Editing a nanobody against a Flammeovirga HPt domain-containing protein

The target is an HPt domain-containing protein from Flammeovirga.

Target sequence: MLTDVDFDGLYDIADGDEEFLFSILLVIEKNLKEYPSEMTALLNNNAILEFGKKAHKLKSSTAYLGHQELEELLIFMEDALNHEKTELEEKLKQLTMLSEAVLVNIHKKIEELS

Starting nanobody, numbered sequentially along its chain: EVQLVESGGGLVQPGGSLTLSCAASGFTDGIVYMAWYRQAPGKKRELVAGISIYGYTRYMDSVKGRFTISRDNAKNSVYLQMNSLRAEDTAVYYCATLSSSVTFISRDENYLWGQGTLVTVSS

The predicted pose of the binder on its target:
């Protein structure tokens, strides 16, 4: 089970285009920095459908990172209508911690391509 | 609706300088990345320089040390300072922006493009 970011998937979709890879990583970086806070606000306002949609979008942008734990959290949270609010709050705490850890690896790769 | 307006192109002698500007307006999402691309006749469009919303930059090798990209987030504007210009820098320069809502299909489909500004480096 993968616990670290695996950039092979991103390299595959970029097909050797480092400029494209760089741009994809910038999108992933912004979404990992911003979505956990946005999802927290949505949950606090009981906007559960929008919470699930935001989780789906984050899952889509991070799908090629090869990070199974992050993917499993996002799968759970995109199905938000079928879970209790307290469950979603717990998963969101985990997402926040994982996003910070994943961002370390994203920042390293961005720096390598800069 | 996002619109991009480039300015600052023109005719300049080898060794000279120009500053390109691009102002983005009508945006509804954050602009993650602003970049300058260029296209010379008969060649593919290529990245010249780009800058992320958080300040990370990327330059093509041939312009490193001569060109500097900067952005003003309050004005949603990106600038390209071009120094020590050479004949091979002659091209149409395009401003490009990237939002956070991309689908990872292709670079050209993910970006919003300006109409371009011509830079000619000639004696």
């Amino acid at each position: 089970m993968l616990t670290d970011v695996d950039f092979d998937g991103l390299y595959d979709i970029a097909d050797g285009d480092e400029e494209f890879l760089f741009s994809i990583l910038l999108v992933i970086e912004k979404n990992l920095k911003e979505y956990p806070s946005e999802m927290t606000a949505l949950l606090n306002n009981n906007a559960i459908l929008e919470f699930g949609k935001k989780a789906h979008k984050l899952k889509s942008s991070t799908a090629y990172l090869g990070h199974q734990e992050l993917e499993e959290l996002l799968i759970f949270m995109e199905d938000a209508l079928n879970h209790e609010k307290t469950e979603l709050e717990e998963k969101l705490k985990q997402l926040t911690m994982l996003s910070e850890a994943v961002l370390v690896n994203i920042h390293k790769k961005i720096e390598e391509l800069s | 609706e996002v619109q991009l307006v480039e300015s600052g192109g023109g005719l300049v002698q080898p060794g000279g300088s120009l500053t390109l500007s691009c102002a983005a307006s009508g945006f509804t999402d954050g602009i993650v990345y602003m970049a300058w691309y260029r296209q010379a006749p008969g060649k593919k469009r290529e990245l010249v320089a780009g800058i992320s919303i958080y300040g990370y930059t990327r330059y093509m090798d041939s312009v490193k040390g001569r060109f500097t990209i900067s952005r003003d987030n309050a004005k949603n504007s990106v600038y390209l300072q071009m120094n020590s210009l050479r004949a091979e820098d002659t091209a149409v320069y395009y401003c490009a922006t990237l939002s956070s809502s991309v689908t990872f299909i292709s670079r050209d489909e993910n970006y919003l493009w300006g109409q371009g500004t011509l830079v000619t480096v000639s004696s």

All structures and binding outcomes here are computer predictions, not measurements.

Binder S52 rests against target L26, binder L98 meets target S23 and V27, and binder I105 has no lasting partner. Is S52→N/L98→Y/I105→V predicted to be a better binder than the starting design? No, a far poorer one, which cannot be placed reliably on the target. A bulky tyrosine may crowd the target helix, though no edit is tested alone.

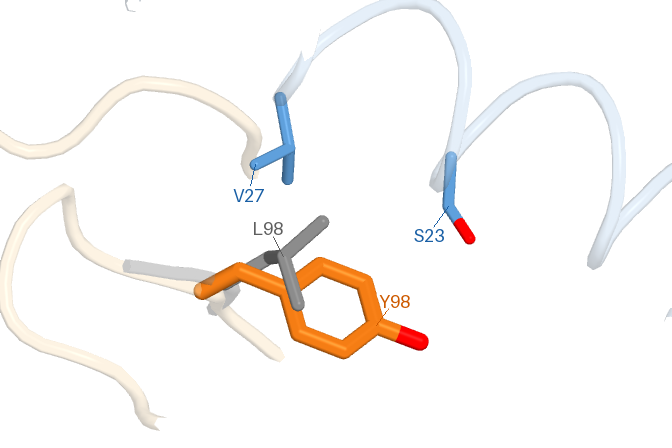
L98→Y overlaid on the earlier pose near target S23 and V27, with the old side chain gray, the new one orange and target residues blue. In every panel, a dashed line is a polar contact in that particular model; some don't hold up in repeat predictions, and the text doesn't count them.

Binder Y33 lies against target F22 and L26, binder Y56 meets target H107 and I110, and binder S106 grazes target F20. True or false: Y33→N/Y56→L/S106→T changes predicted binding very little? False; it deteriorates sharply. No dependable pose emerges, perhaps because a small, polar asparagine covers the hydrophobic patch poorly.

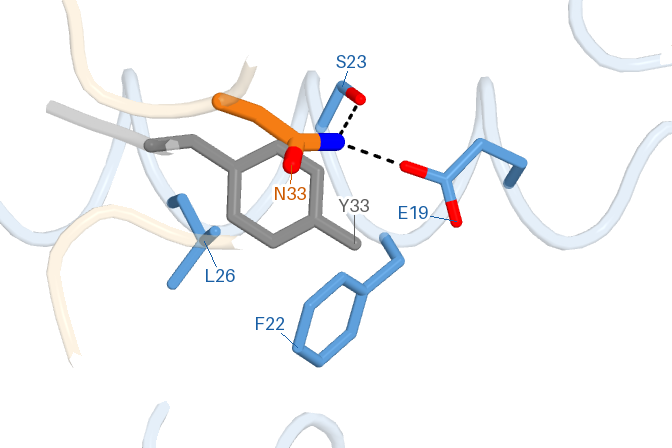
Y33→N beside target E19, F22, S23 and L26.

Binder N110 only brushes target F20. Is modelled complex formation favoured or disfavoured by N110→S? Neither, and the starting design stays. Serine settles against target F20, but that small contact apparently adds little.

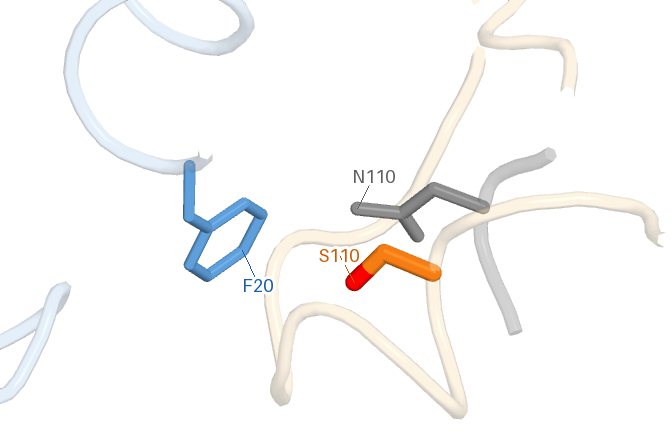
N110→S beside target F20.

Binder R58 touches target E19 and F22 and hydrogen-bonds to the target L113 backbone. Binder N110 skims target F20, and binder Y111 meets target S23. Does R58→L/N110→M/Y111→A give better predicted affinity than the running best has? No, poorer. Leucine keeps the packing but cannot make the hydrogen bond, and alanine loses touch with the target. These losses probably outweigh methionine's contacts with target F20 and S23.

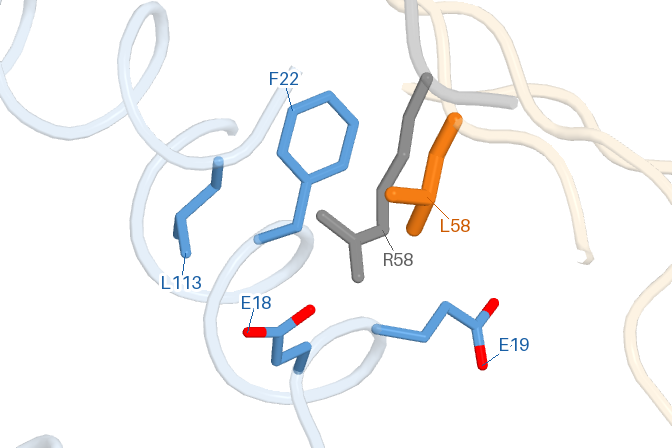
R58→L beside target E18, E19, F22 and L113.

In the binder's CDR3, F104 sits against target I24, V27 and S61, while binder I105 has no steady partner and binder N110 grazes target F20. Would F104→I/I105→S/N110→S be preferred over the running best? Yes, it is predicted to bind better, and all three edits carry forward. Isoleucine meets target I24, I28 and S61, binder S105 brushes target I13 and F20, and binder S110 rests on target F20. Since N110→S alone is neutral, the gain may involve a better-fitting isoleucine or the removal of an idle hydrophobic side chain at 105.

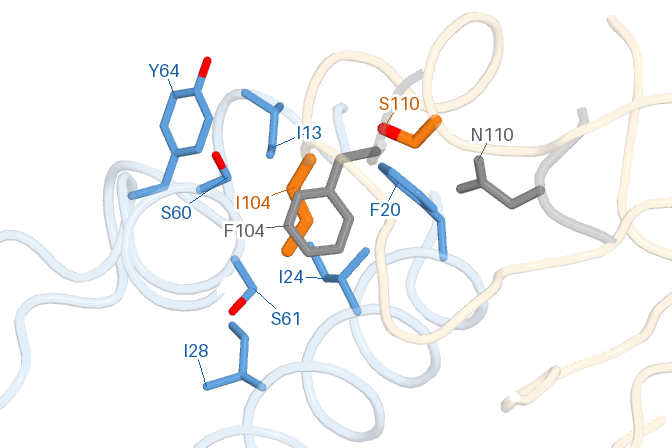
F104→I and N110→S near target F20, I24, I28 and S61.

Binder G50, in CDR2, scarcely reaches target E19. Does G50→S weaken or strengthen predicted binding? It strengthens it, and this variant becomes the running best. The new hydroxyl hydrogen-bonds to target E19, likely giving that carboxylate a partner while adding little bulk. Nearby, binder S52 and Y54 gain contacts with target L26 and E29, respectively.

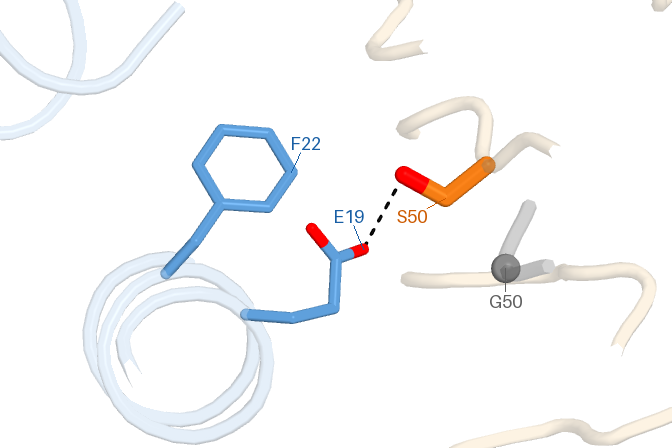
G50→S beside target E19 and F22.

Binder V32 touches target L26, V27 and K30. Binder R58 now forms salt bridges with target E18 and E19, while binder R107 pairs with target D17 and lies against F20. Is V32→I/R58→K/R107→F expected to be a better binder than the running best? No, a much poorer one, with no trustworthy pose. Phenylalanine cannot form a salt bridge, and lysine may not reproduce arginine's hydrogen bonds despite keeping its charge.

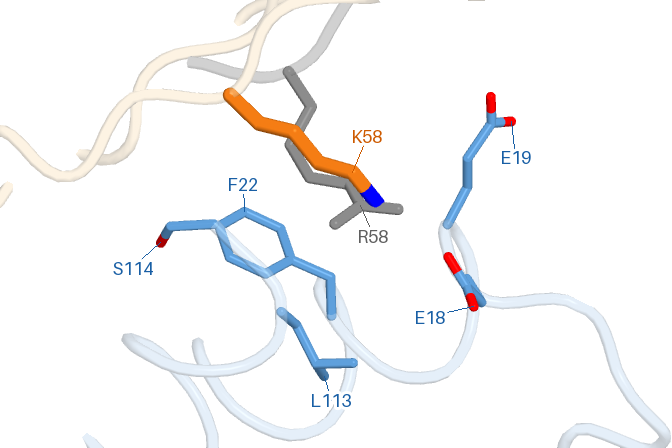
R58→K beside target E18, E19, F22 and L113.

Binder V32 and S52 both touch target L26, and binder R58 pairs with target E18 and E19. True or false: V32→F/S52→M/R58→I hardly changes computed binding? False; it deteriorates greatly. The variant finds no convincing placement. Two larger side chains may compete for space around target L26, while isoleucine removes a complementary charge.

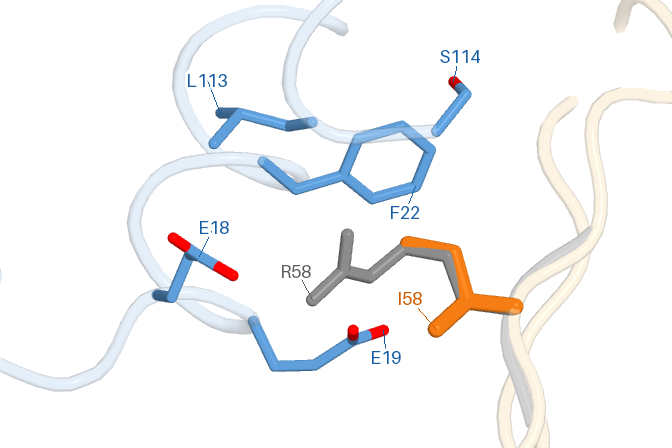
R58→I overlaid on the earlier pose near target E18, E19, F22 and L113.

Binder Y56, in CDR2, now lies against target F22 and I110. Is predicted complex formation favoured or disfavoured by Y56→R? Neither, so the edit is not kept. Arginine preserves both contacts and adds a salt bridge to target E29, whose benefit may be offset by the cost of stripping water from the charges.

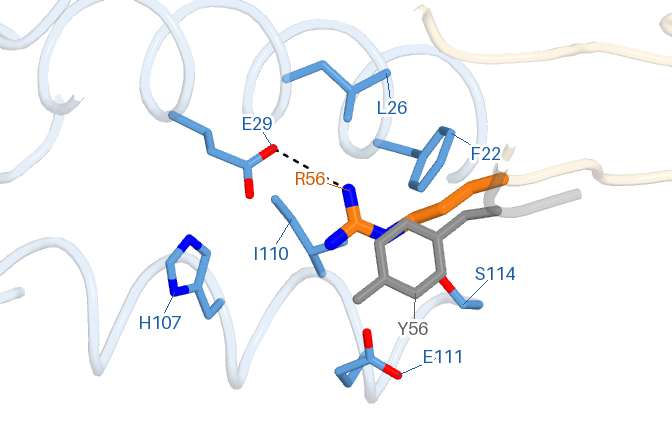
Y56→R near target F22, E29 and I110.

Binder Y111, in CDR3, covers target F20 and S23 and hydrogen-bonds to the latter. Does Y111→L give better computed affinity than the running best has? No, poorer. Leucine makes no lasting contact, and binder S110 also loses its hold on target F20. Tyrosine's reach and hydroxyl both plausibly matter here.

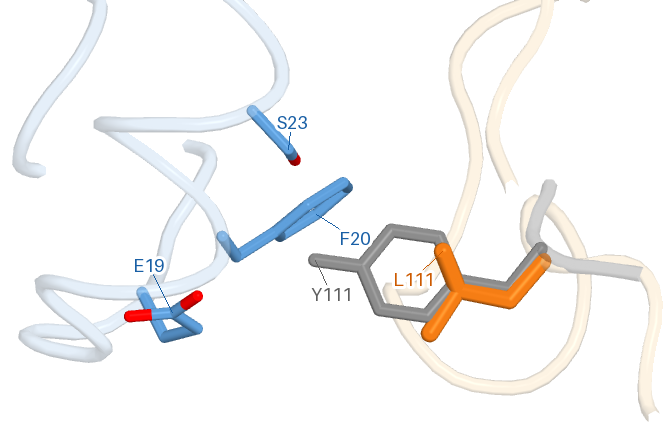
Y111→L beside target E19, F20 and S23.

Binder G30 grazes target K30, and binder L98 meets target S23 and V27. Binder S100 touches target K30 and makes a backbone hydrogen bond with target N31. Would G30→E/L98→H/S100→A be preferred for engaging the target? No, the running best is predicted to bind far better. Glutamate pairs with target K30 but sits near the like-charged target E34, while histidine and alanine only skim the surface. Looser packing and repulsion probably outweigh the new salt bridge.

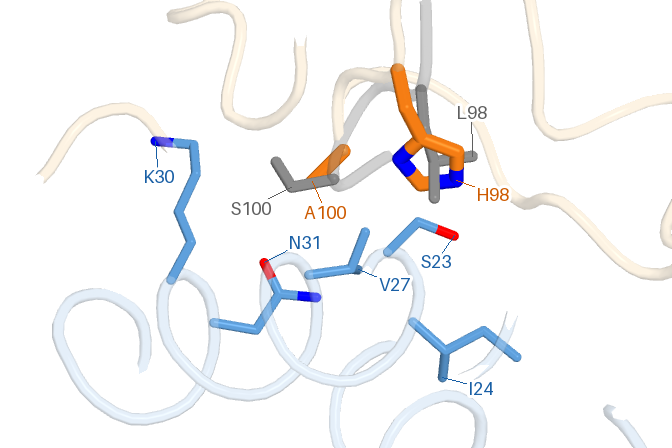
L98→H and S100→A near target S23, V27, K30 and N31.

Binder R58 and R107 engage the target's acidic stretch, D17 to E19, and binder Y111 covers target F20 and S23. Does R58→N/R107→P/Y111→A weaken or strengthen modelled binding? It weakens it greatly. The pose shifts: asparagine only brushes the acidic stretch, proline retains just target F20, and alanine has no steady partner. Losing the salt bridges and the aromatic ring together likely unseats the binder.

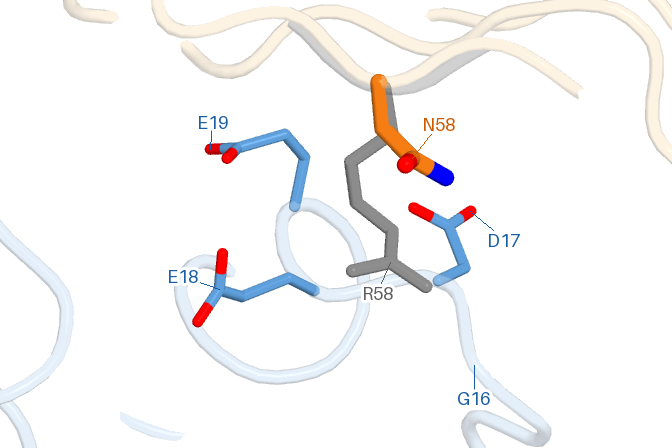
R58→N near target G16, D17, E18 and E19, with the old binder overlaid on the new pose.

Binder Y33, in CDR1, hydrogen-bonds to target E19 and covers F22, S23 and L26 on that helix. Binder Y56 meets target F22 and I110, and binder S106 grazes target F20. Is Y33→L/Y56→L/S106→T a better predicted binder than the running best? No, they are on par, and the running best stays. Binder L33 keeps target F22, S23 and L26, binder L56 keeps target F22, and threonine still grazes target F20. The earlier variant with asparagine at 33 shares the other two edits, which suggests that hydrophobic coverage matters at 33, although the parent designs differ.

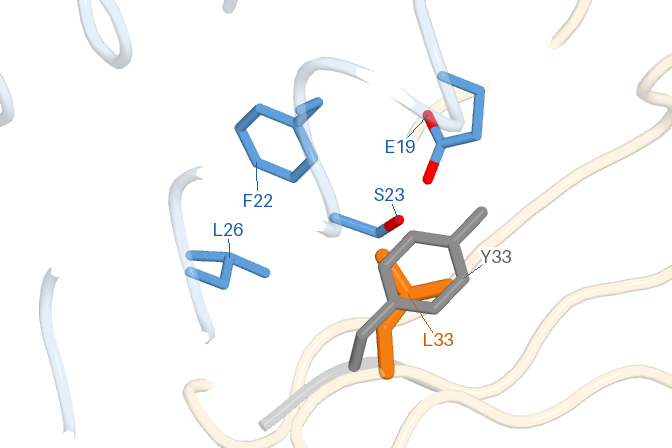
Y33→L beside target E19, F22, S23 and L26.

Binder S50 hydrogen-bonds to target E19, binder S105 brushes target I13 and F20, and binder S110 rests on target F20. True or false: S50→W/S105→M/S110→L leaves predicted binding much the same? False; it deteriorates severely, and no reliable pose is found. All three edits add bulk, and tryptophan in the space a serine occupied is a plausible source of crowding.

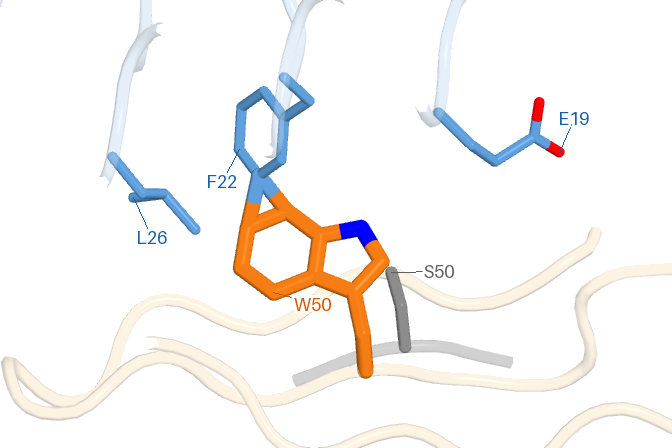
S50→W beside target E19, F22 and L26.

Binder V102, in CDR3, has no consistent target contact. Is computed complex formation favoured or disfavoured by V102→T? Neither, and the edit is not kept. Threonine is similar in shape and also lacks a steady partner, so its polarity probably matters little.

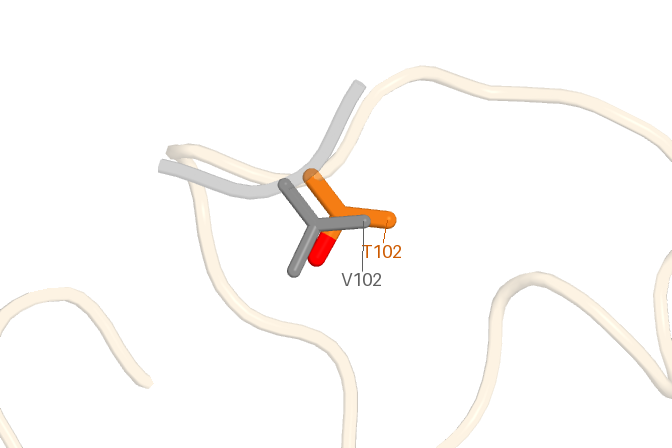
V102→T, with no target residue close enough to be drawn.

Binder S50 hydrogen-bonds to target E19, binder S101 has no regular partner, and binder S110 touches target F20. Does S50→G/S101→A/S110→N give better predicted affinity than the running best has? No, far poorer. Glycine loses the hydrogen bond, alanine makes no stable contact, and asparagine only skims target F20. Undoing the helpful serine at 50 likely contributes, though the contacts do not fully explain so large a drop.

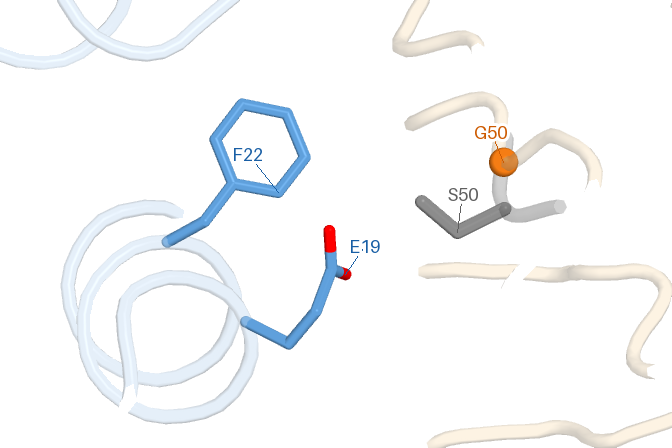
S50→G beside target E19 and F22.

The overall best carries G50→S/F104→I/I105→S/N110→S. It is predicted to bind far better than the starting design, with moderate confidence in its modelled interface.

Final sequence: EVQLVESGGGLVQPGGSLTLSCAASGFTDGIVYMAWYRQAPGKKRELVASISIYGYTRYMDSVKGRFTISRDNAKNSVYLQMNSLRAEDTAVYYCATLSSSVTISSRDESYLWGQGTLVTVSS

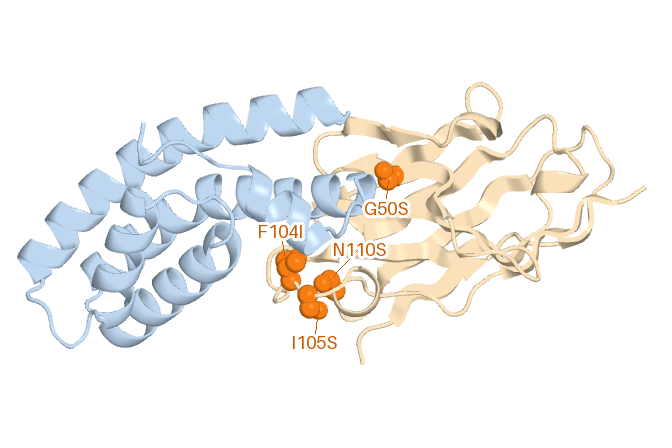
The final complex, with the target pale blue, the binder pale orange and side chains that differ from the start as orange spheres.

The predictions favour a binder that meets the target's acidic D17, E18 and E19 with arginines at binder positions 58 and 107 and a small hydrogen-bond donor, serine, at 50. Along the target helix from F20 to V27, they favour hydrophobic coverage from the binder: valine at 32, tyrosine or leucine at 33, leucine at 98, tyrosine at 111, and isoleucine at 104 accompanied by serines at 105 and 110. Single edits support the choices at 50 and 111, while the rest are inferred from combined edits. Binder positions 56 and 102 tolerate the changes tried. The predictions argue against removing the arginines, shortening binder Y111, placing a small polar residue at 33, or adding bulk at 32, 50, 52 and 98.